Researcher: The target is 4-oxalocrotonate tautomerase from Pseudomonadota: MPHVIVKLTAGRSEEMKQALAQKLAEALTTTIGCGAEVVSVAIEDVPIADWTEAVYIPEIEPQFDRLYIKPGYGRA

The starting minibinder is: MSRAEEIADLEGLFPFQIRGARETVPQFEKDAAEFAQYAAEALAKGGGRFTPEERREADFKSSKAQTDRDLIIIQLQLAEKYSRLIRALQ

Predicted starting complex, target first:
């Protein structure tokens, strides 16, 4: 039962976000073999002014070493 | 982690953010210029209007430039945070 939450800096169109959600669901179905009917994708727009305090510090930094893909910013 | 080790880590992280922000500026300039060039050429050809396909491409190029700008801002925010934390621990 995959549930994907994308936190994304605000400013992109609804059309782009819909296309992104579809692509993420397809990646799950083709990679782990789940049916499309069990996938949910949410996209949360985050104002750029809030990114560090709402996303980086509480969700990226505490688990940095465990991330499967690490950002190229924030830590070396 | 000891206080001294924490300060040393923060002192390394601060210049890392500044360097990352500086290194992103040329990428932002390139992507912003590509967006502006594409949009101007497409609007000139279309009499001031995008086709739906042109709108999607312009939106994509704009999103790339926005990502570069956002990265610069985030690294400067992190630099400011690390500076505040260093002062608080001294």

Every structure and binding outcome here is computed rather than measured.

In the first trial, is there any binding benefit from D70V?

Modeller: None. It's a large predicted liability. D70, on the binder's second helix, hydrogen-bonds to target T9 and rests against T9 and I48. Valine cannot make that bond, and no reliable binding pose emerges.

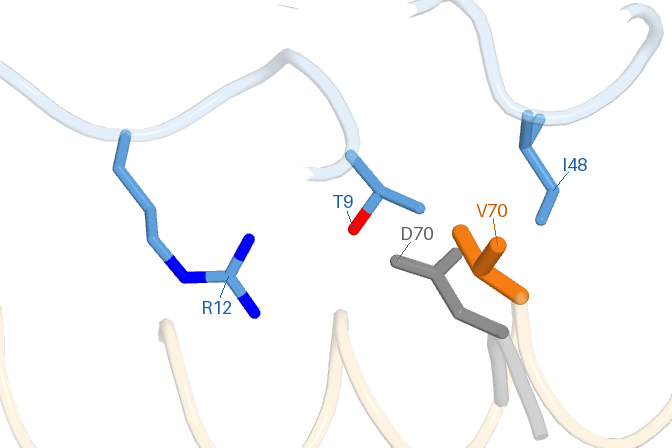
D70V overlaid on the parent's pose near target T9, R12 and I48, with the old side chain gray, the new orange and the target blue. The close-ups each come from a single predicted structure, whose polar contacts are dashed; the text goes by what most predictions agree on, which may be fewer bonds.

Researcher: Is F28Y/E53S/Q66N likely to hurt the interaction?

Modeller: Yes, it likely hurts badly. Binder positions 28 and 53 make no lasting target contact before or after. Q66 hydrogen-bonds to the backbone of target A10, which the shorter asparagine misses, and binder S63 stops nestling against target R12. Lost reach is a plausible cause, but Q66N isn't isolated.

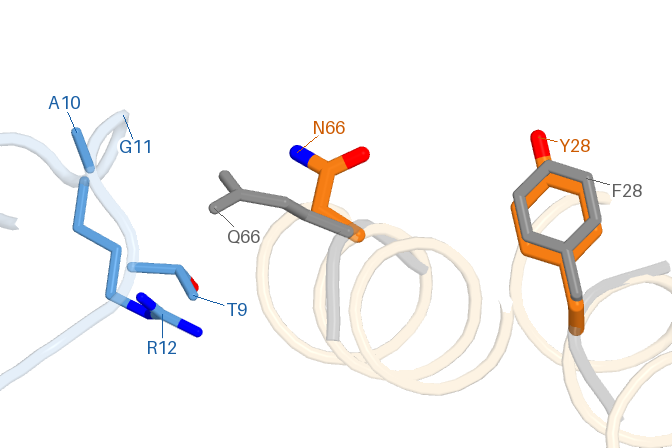
Q66N and F28Y, with target T9, A10, G11 and R12.

Researcher: Would F16Y compromise the binder's hold?

Modeller: Unlikely; the predicted hold stays about the same. F16, on the first helix, lies against target Y73, R75 and A76. Tyrosine's hydroxyl adds a hydrogen bond to the G72 backbone, but the R75 contact goes, perhaps an even trade.

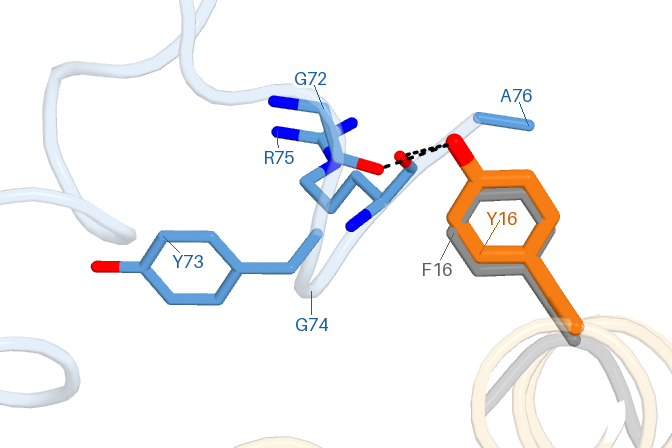
F16Y beside target residues G72 to A76.

Researcher: Any benefit from R56L/S63D/I73L?

Modeller: None; predicted binding is far worse, with no dependable pose. In the parent, R56 forms a salt bridge with target E15, S63 hydrogen-bonds to target R12 and touches M16, and I73 meets target I48. Leucine cannot keep the salt bridge, though any of these swaps could contribute.

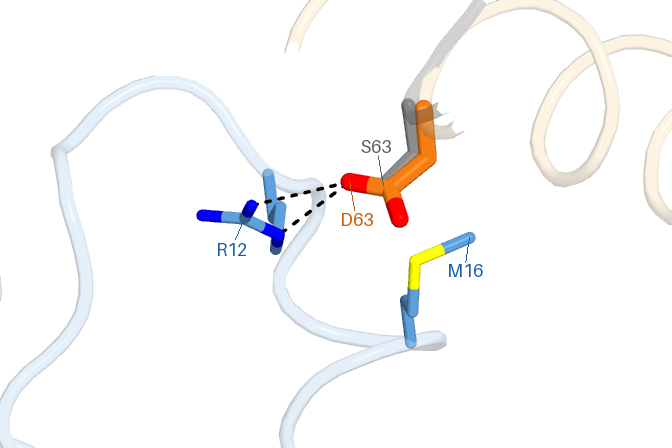
S63D with target R12 and M16.

Researcher: Is K81Q likely to hurt?

Modeller: No, the interaction probably stays the same. K81 leans on target I57, whereas glutamine hydrogen-bonds to target E53, and binder L78 loses touch with target T52. Gains and losses seem to cancel, and the parent stays.

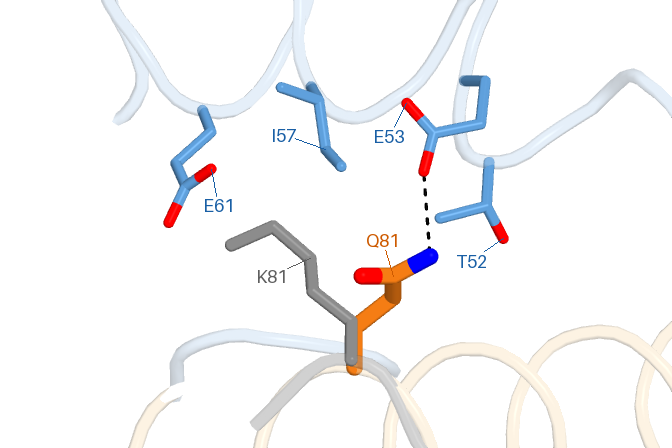
K81Q among target T52, E53, I57 and E61.

Researcher: Would R56A/D70N/I74M weaken the hold?

Modeller: Yes, severely, by prediction. The swaps remove the salt bridge to target E15, neutralize the partner of target T9, and replace a branched side chain seated against target I48, W51 and Y73 with a flexible one. The pose becomes uncertain, and the blame can't be divided.

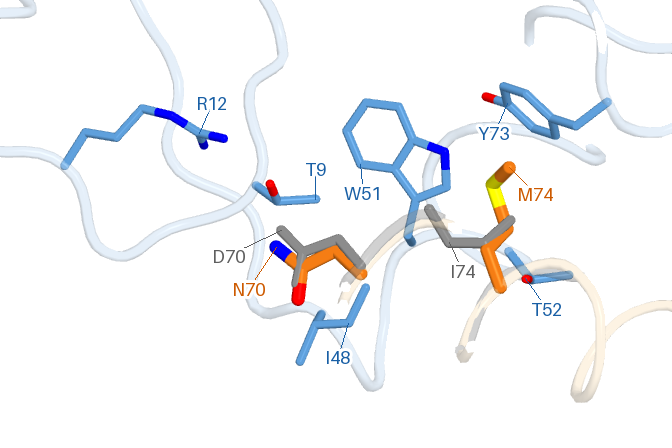
I74M and D70N overlaid on the parent's pose near target T9, I48, W51 and Y73.

Researcher: Does D70Q bring any benefit?

Modeller: No, it's a predicted liability. Glutamine keeps aspartate's contacts with target T9 and I48 and adds a hydrogen bond to the A10 backbone. However, binder Q66 loses its own bond there, and binder S63 no longer rests against target R12. The longer side chain may unsettle its neighbours.

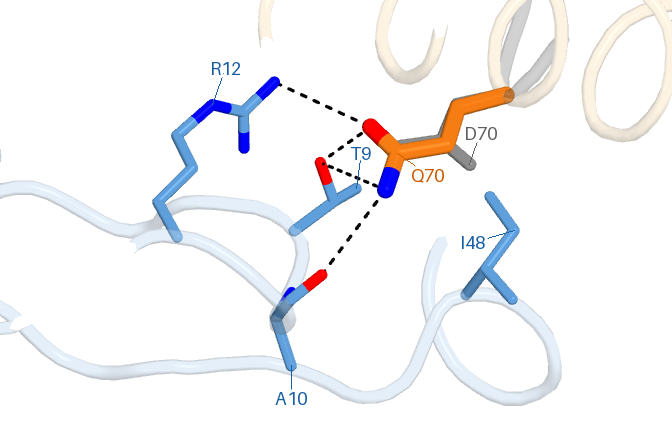
D70Q with target T9, A10, R12 and I48.

Researcher: Is K81Y likely to harm the interaction?

Modeller: No, it should actually help, and this design becomes the parent. Tyrosine touches target I57 just as lysine does, so the contacts alone don't explain the gain. A broad ring may cover that hydrophobic side chain better.

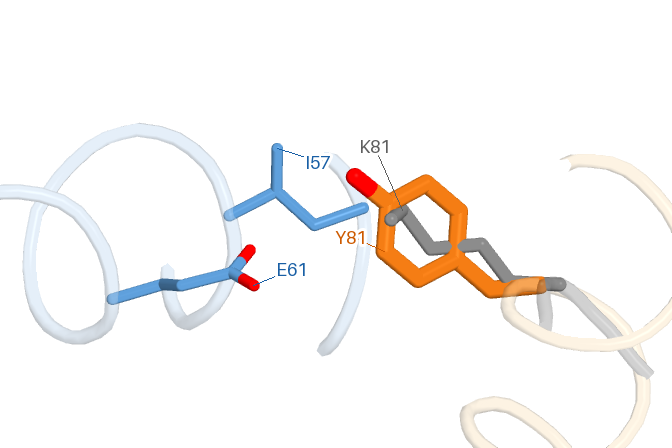
K81Y with target I57 and E61.

Researcher: Would R56P/D70S/Y82K compromise the hold?

Modeller: Yes, likely by a wide margin, and no clear pose remains. Proline forfeits the bridge to target E15 and can distort a helix, serine may fall short of target T9, and lysine replaces the tyrosine that hydrogen-bonds to the target's G74 backbone. Any of them could matter.

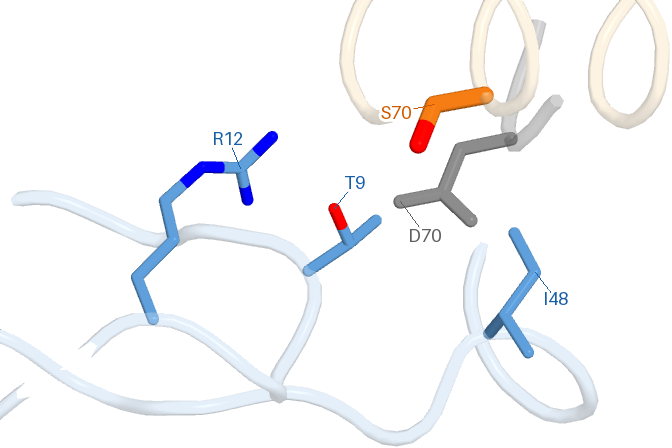
D70S overlaid on the parent's pose near target T9, R12 and I48.

Researcher: Any benefit from F16Y on this parent?

Modeller: No predicted benefit, no harm, so it isn't kept. Tyrosine again bonds to the target's G72 backbone and keeps A76 while giving up R75. Binder L78 also loses its contact with target T52.

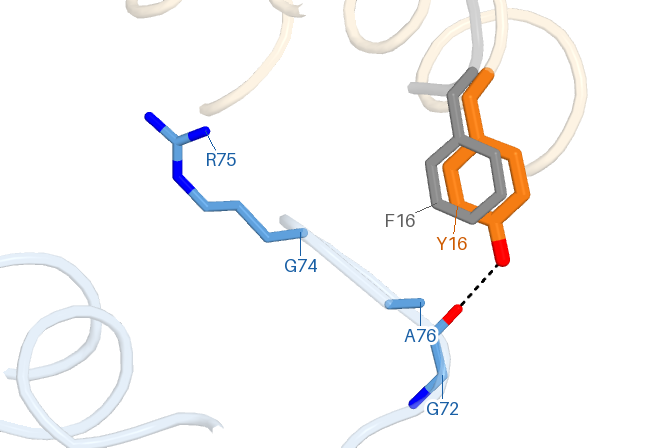
F16Y with target G72, G74, R75 and A76.

Researcher: Is D70Y likely to hurt?

Modeller: Yes, it likely hurts greatly, leaving no trustworthy pose. Tyrosine can hydrogen-bond, but its ring is probably too bulky for aspartate's place against target T9 and I48.

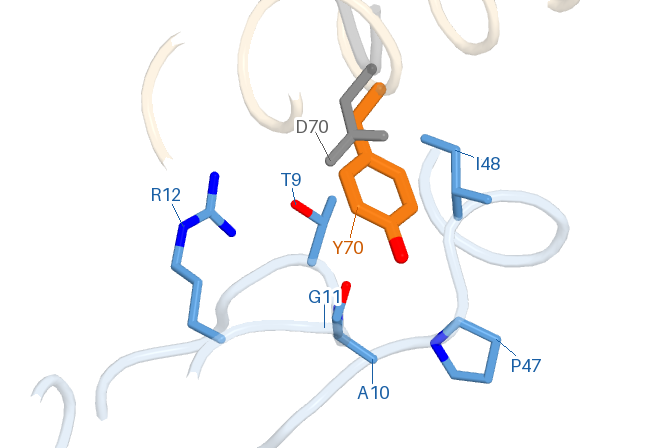
D70Y overlaid on the parent's pose near target T9, A10, R12 and I48.

Researcher: Would D70F loosen the hold?

Modeller: Yes, the predicted hold is far weaker and the pose unresolved. Phenylalanine brings similar bulk with no way to bond to target T9. Together with valine and glutamine, the rings suggest this site wants a side chain both short and acidic.

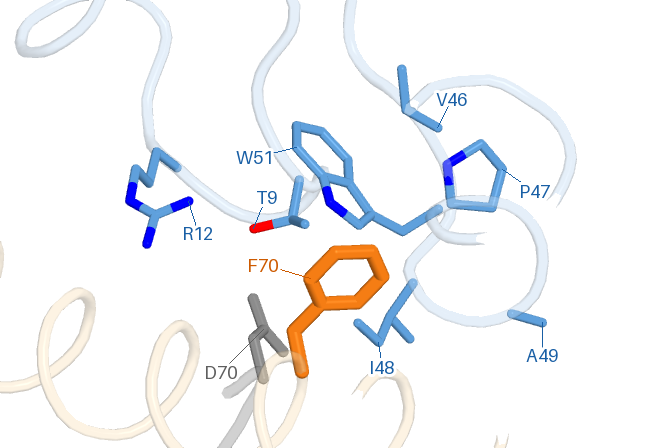
D70F overlaid on the parent's pose near target T9, R12, I48 and W51.

Researcher: Any gain from D70Q/L71S/Q77H?

Modeller: None; it's a large predicted loss, without a settled pose. D70Q already hurts alone in the earlier parent. Serine also shrinks the hydrophobic side chain facing target Y73, and histidine may not reproduce Q77's hydrogen bonds to target T52 and the I48 backbone. Their separate costs are unknown.

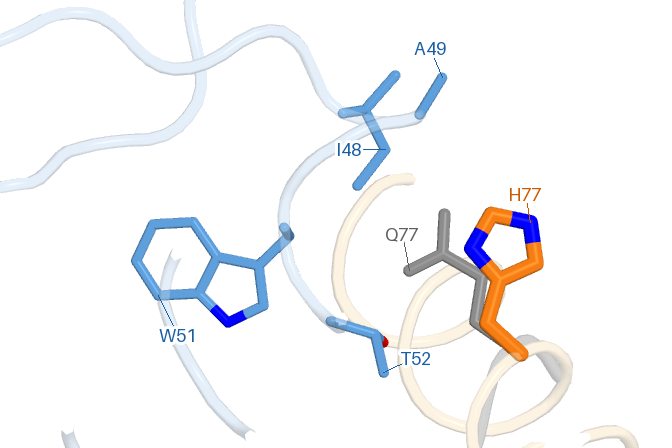
Q77H overlaid on the parent's pose near target I48, A49, W51 and T52.

Researcher: Is R56L alone likely to hurt?

Modeller: Yes, it likely hurts badly. Arginine lies along target E15 and pairs with its charge; with leucine, no credible pose is found. That suggests the salt bridge is an anchor, and it fits the earlier trials that replace R56.

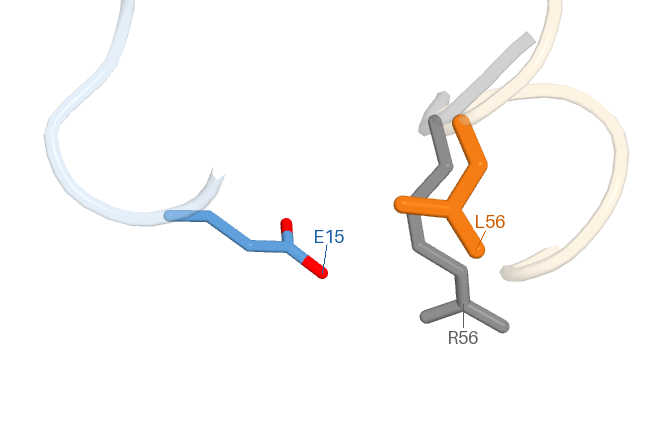
R56L overlaid on the parent's pose beside target E15.

Researcher: Would Q66N/I73V/I74T compromise the hold?

Modeller: Yes, likely severely, and the binder can't be placed with confidence. Each swap shortens a contacting side chain: Q66 reaches the target's A10 backbone, I73 meets target I48, and I74 sits against target I48, W51 and Y73. Threonine also brings polarity to that hydrophobic patch. No swap is isolated.

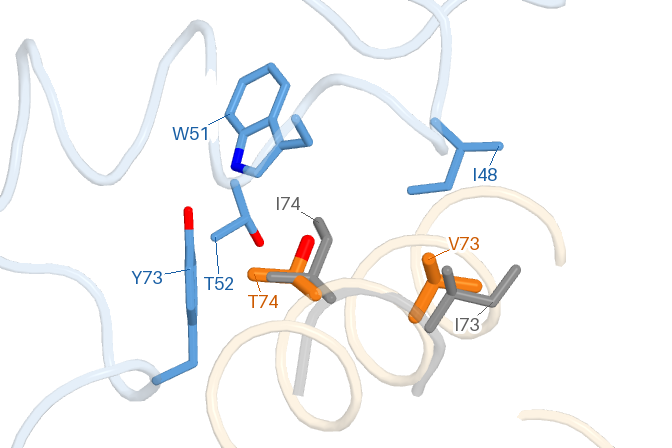
I74T and I73V overlaid on the parent's pose near target I48, W51, T52 and Y73.

Researcher: Any benefit from Y82L?

Modeller: None. It's a large predicted liability, with no convincing pose. Y82 hydrogen-bonds to the backbone of target G74. Leucine lacks both the hydroxyl and the ring, and either may be needed to hold that loop.

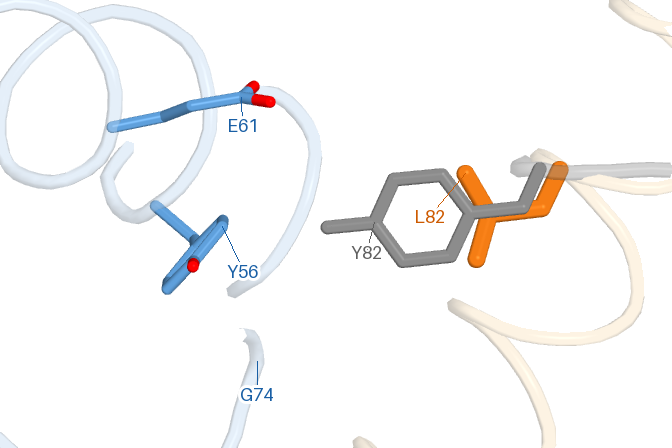
Y82L overlaid on the parent's pose near target Y56, E61 and G74.

Researcher: Is D59H likely to hurt?

Modeller: Yes, predicted binding is worse. D59 hydrogen-bonds to target S13 but sits near the like charge of target E15. Histidine removes that repulsion, yet only grazes S13 and M16, and binder S63 loses its snug fit against target R12. The lost contacts apparently outweigh the relief.

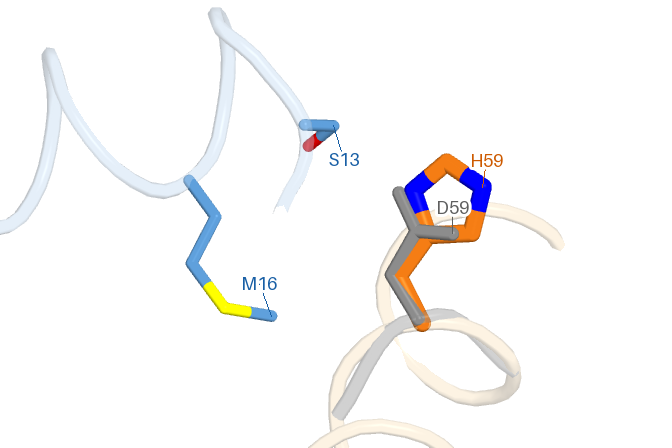
D59H with target S13 and M16.

Researcher: Would R56M/D59F/R84T weaken the hold?

Modeller: Yes, likely by a lot; no dependable pose results. The new side chains cannot form R56's salt bridge to target E15, D59's hydrogen bond to target S13 or R84's salt bridge to target E53. Losing R56 might suffice, so this says little about R84.

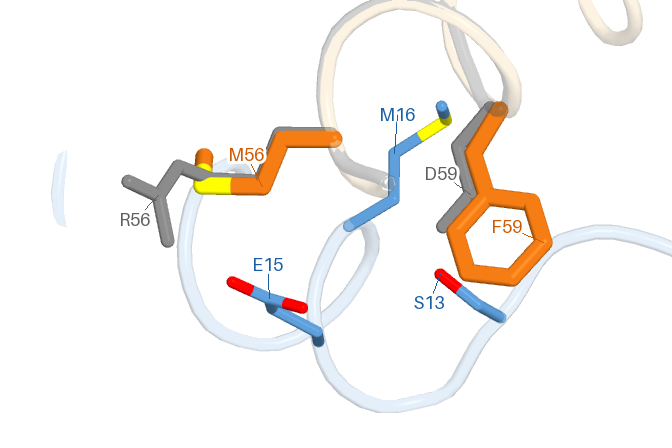
D59F and R56M overlaid on the parent's pose near target S13, E15 and M16.

Researcher: Any binding benefit from F16Y/Q75F/L85K?

Modeller: Yes, a predicted benefit, and all three swaps are kept. Q75 touches target Y73, while phenylalanine lies against both G72 and Y73. Y16 again trades target R75 for a bond to the G72 backbone, and binder L78 loses target T52. Position 85 has no lasting target contact either way. F16Y alone is neutral, so the added ring at 75 is a plausible contributor, but it isn't tested separately.

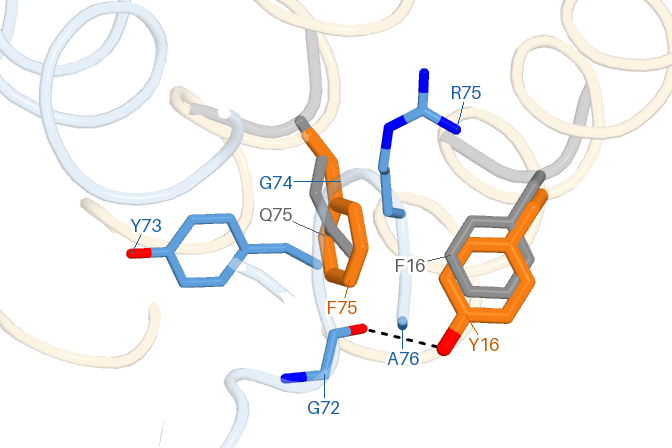
F16Y and Q75F beside target residues G72 to A76.

Researcher: Which design is best overall?

Modeller: The one carrying F16Y/Q75F/K81Y/L85K, which has a confidently modelled interface and far better predicted binding than the start: MSRAEEIADLEGLFPYQIRGARETVPQFEKDAAEFAQYAAEALAKGGGRFTPEERREADFKSSKAQTDRDLIIIFLQLAEYYSRKIRALQ

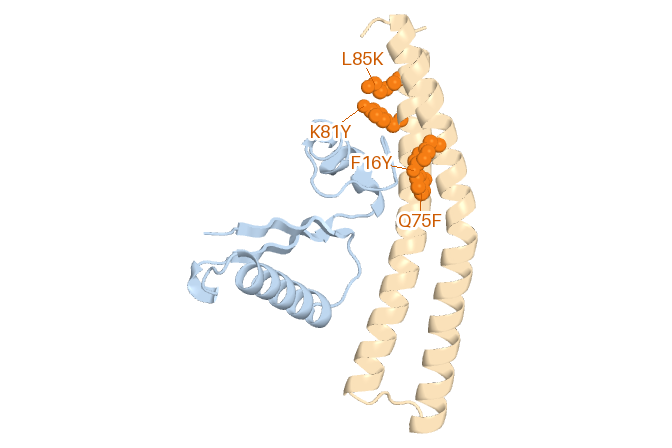
The final complex, with the target pale blue, the binder pale orange and the changed side chains as orange spheres.

Researcher: What does this target want from a binder?

Modeller: The predictions favor a long helix with precise polar contacts beside a hydrophobic patch. Single swaps give the firmest evidence: arginine at binder position 56 for target E15, aspartate at 70 for T9, tyrosine at 82 for the G74 region and, less critically, aspartate at 59 near S13.

Binder L71, I73, I74 and L78 cover the patch formed by target I48, W51, Y56 and Y73. Binder S63 and T67 bond to target R12, Q66 to A10, Q17 to G74 and Q77 to I48 and T52, while R84 pairs with target E53. Their individual importance is untested.

Aromatic side chains are favored at binder position 81, against target I57, and possibly at 75, against target G72 and Y73; either phenylalanine or tyrosine serves at 16. The predictions argue against removing the charge at 56, putting anything bulky or neutral at 70, using leucine at 82, or shortening 66, 73 and 74 together.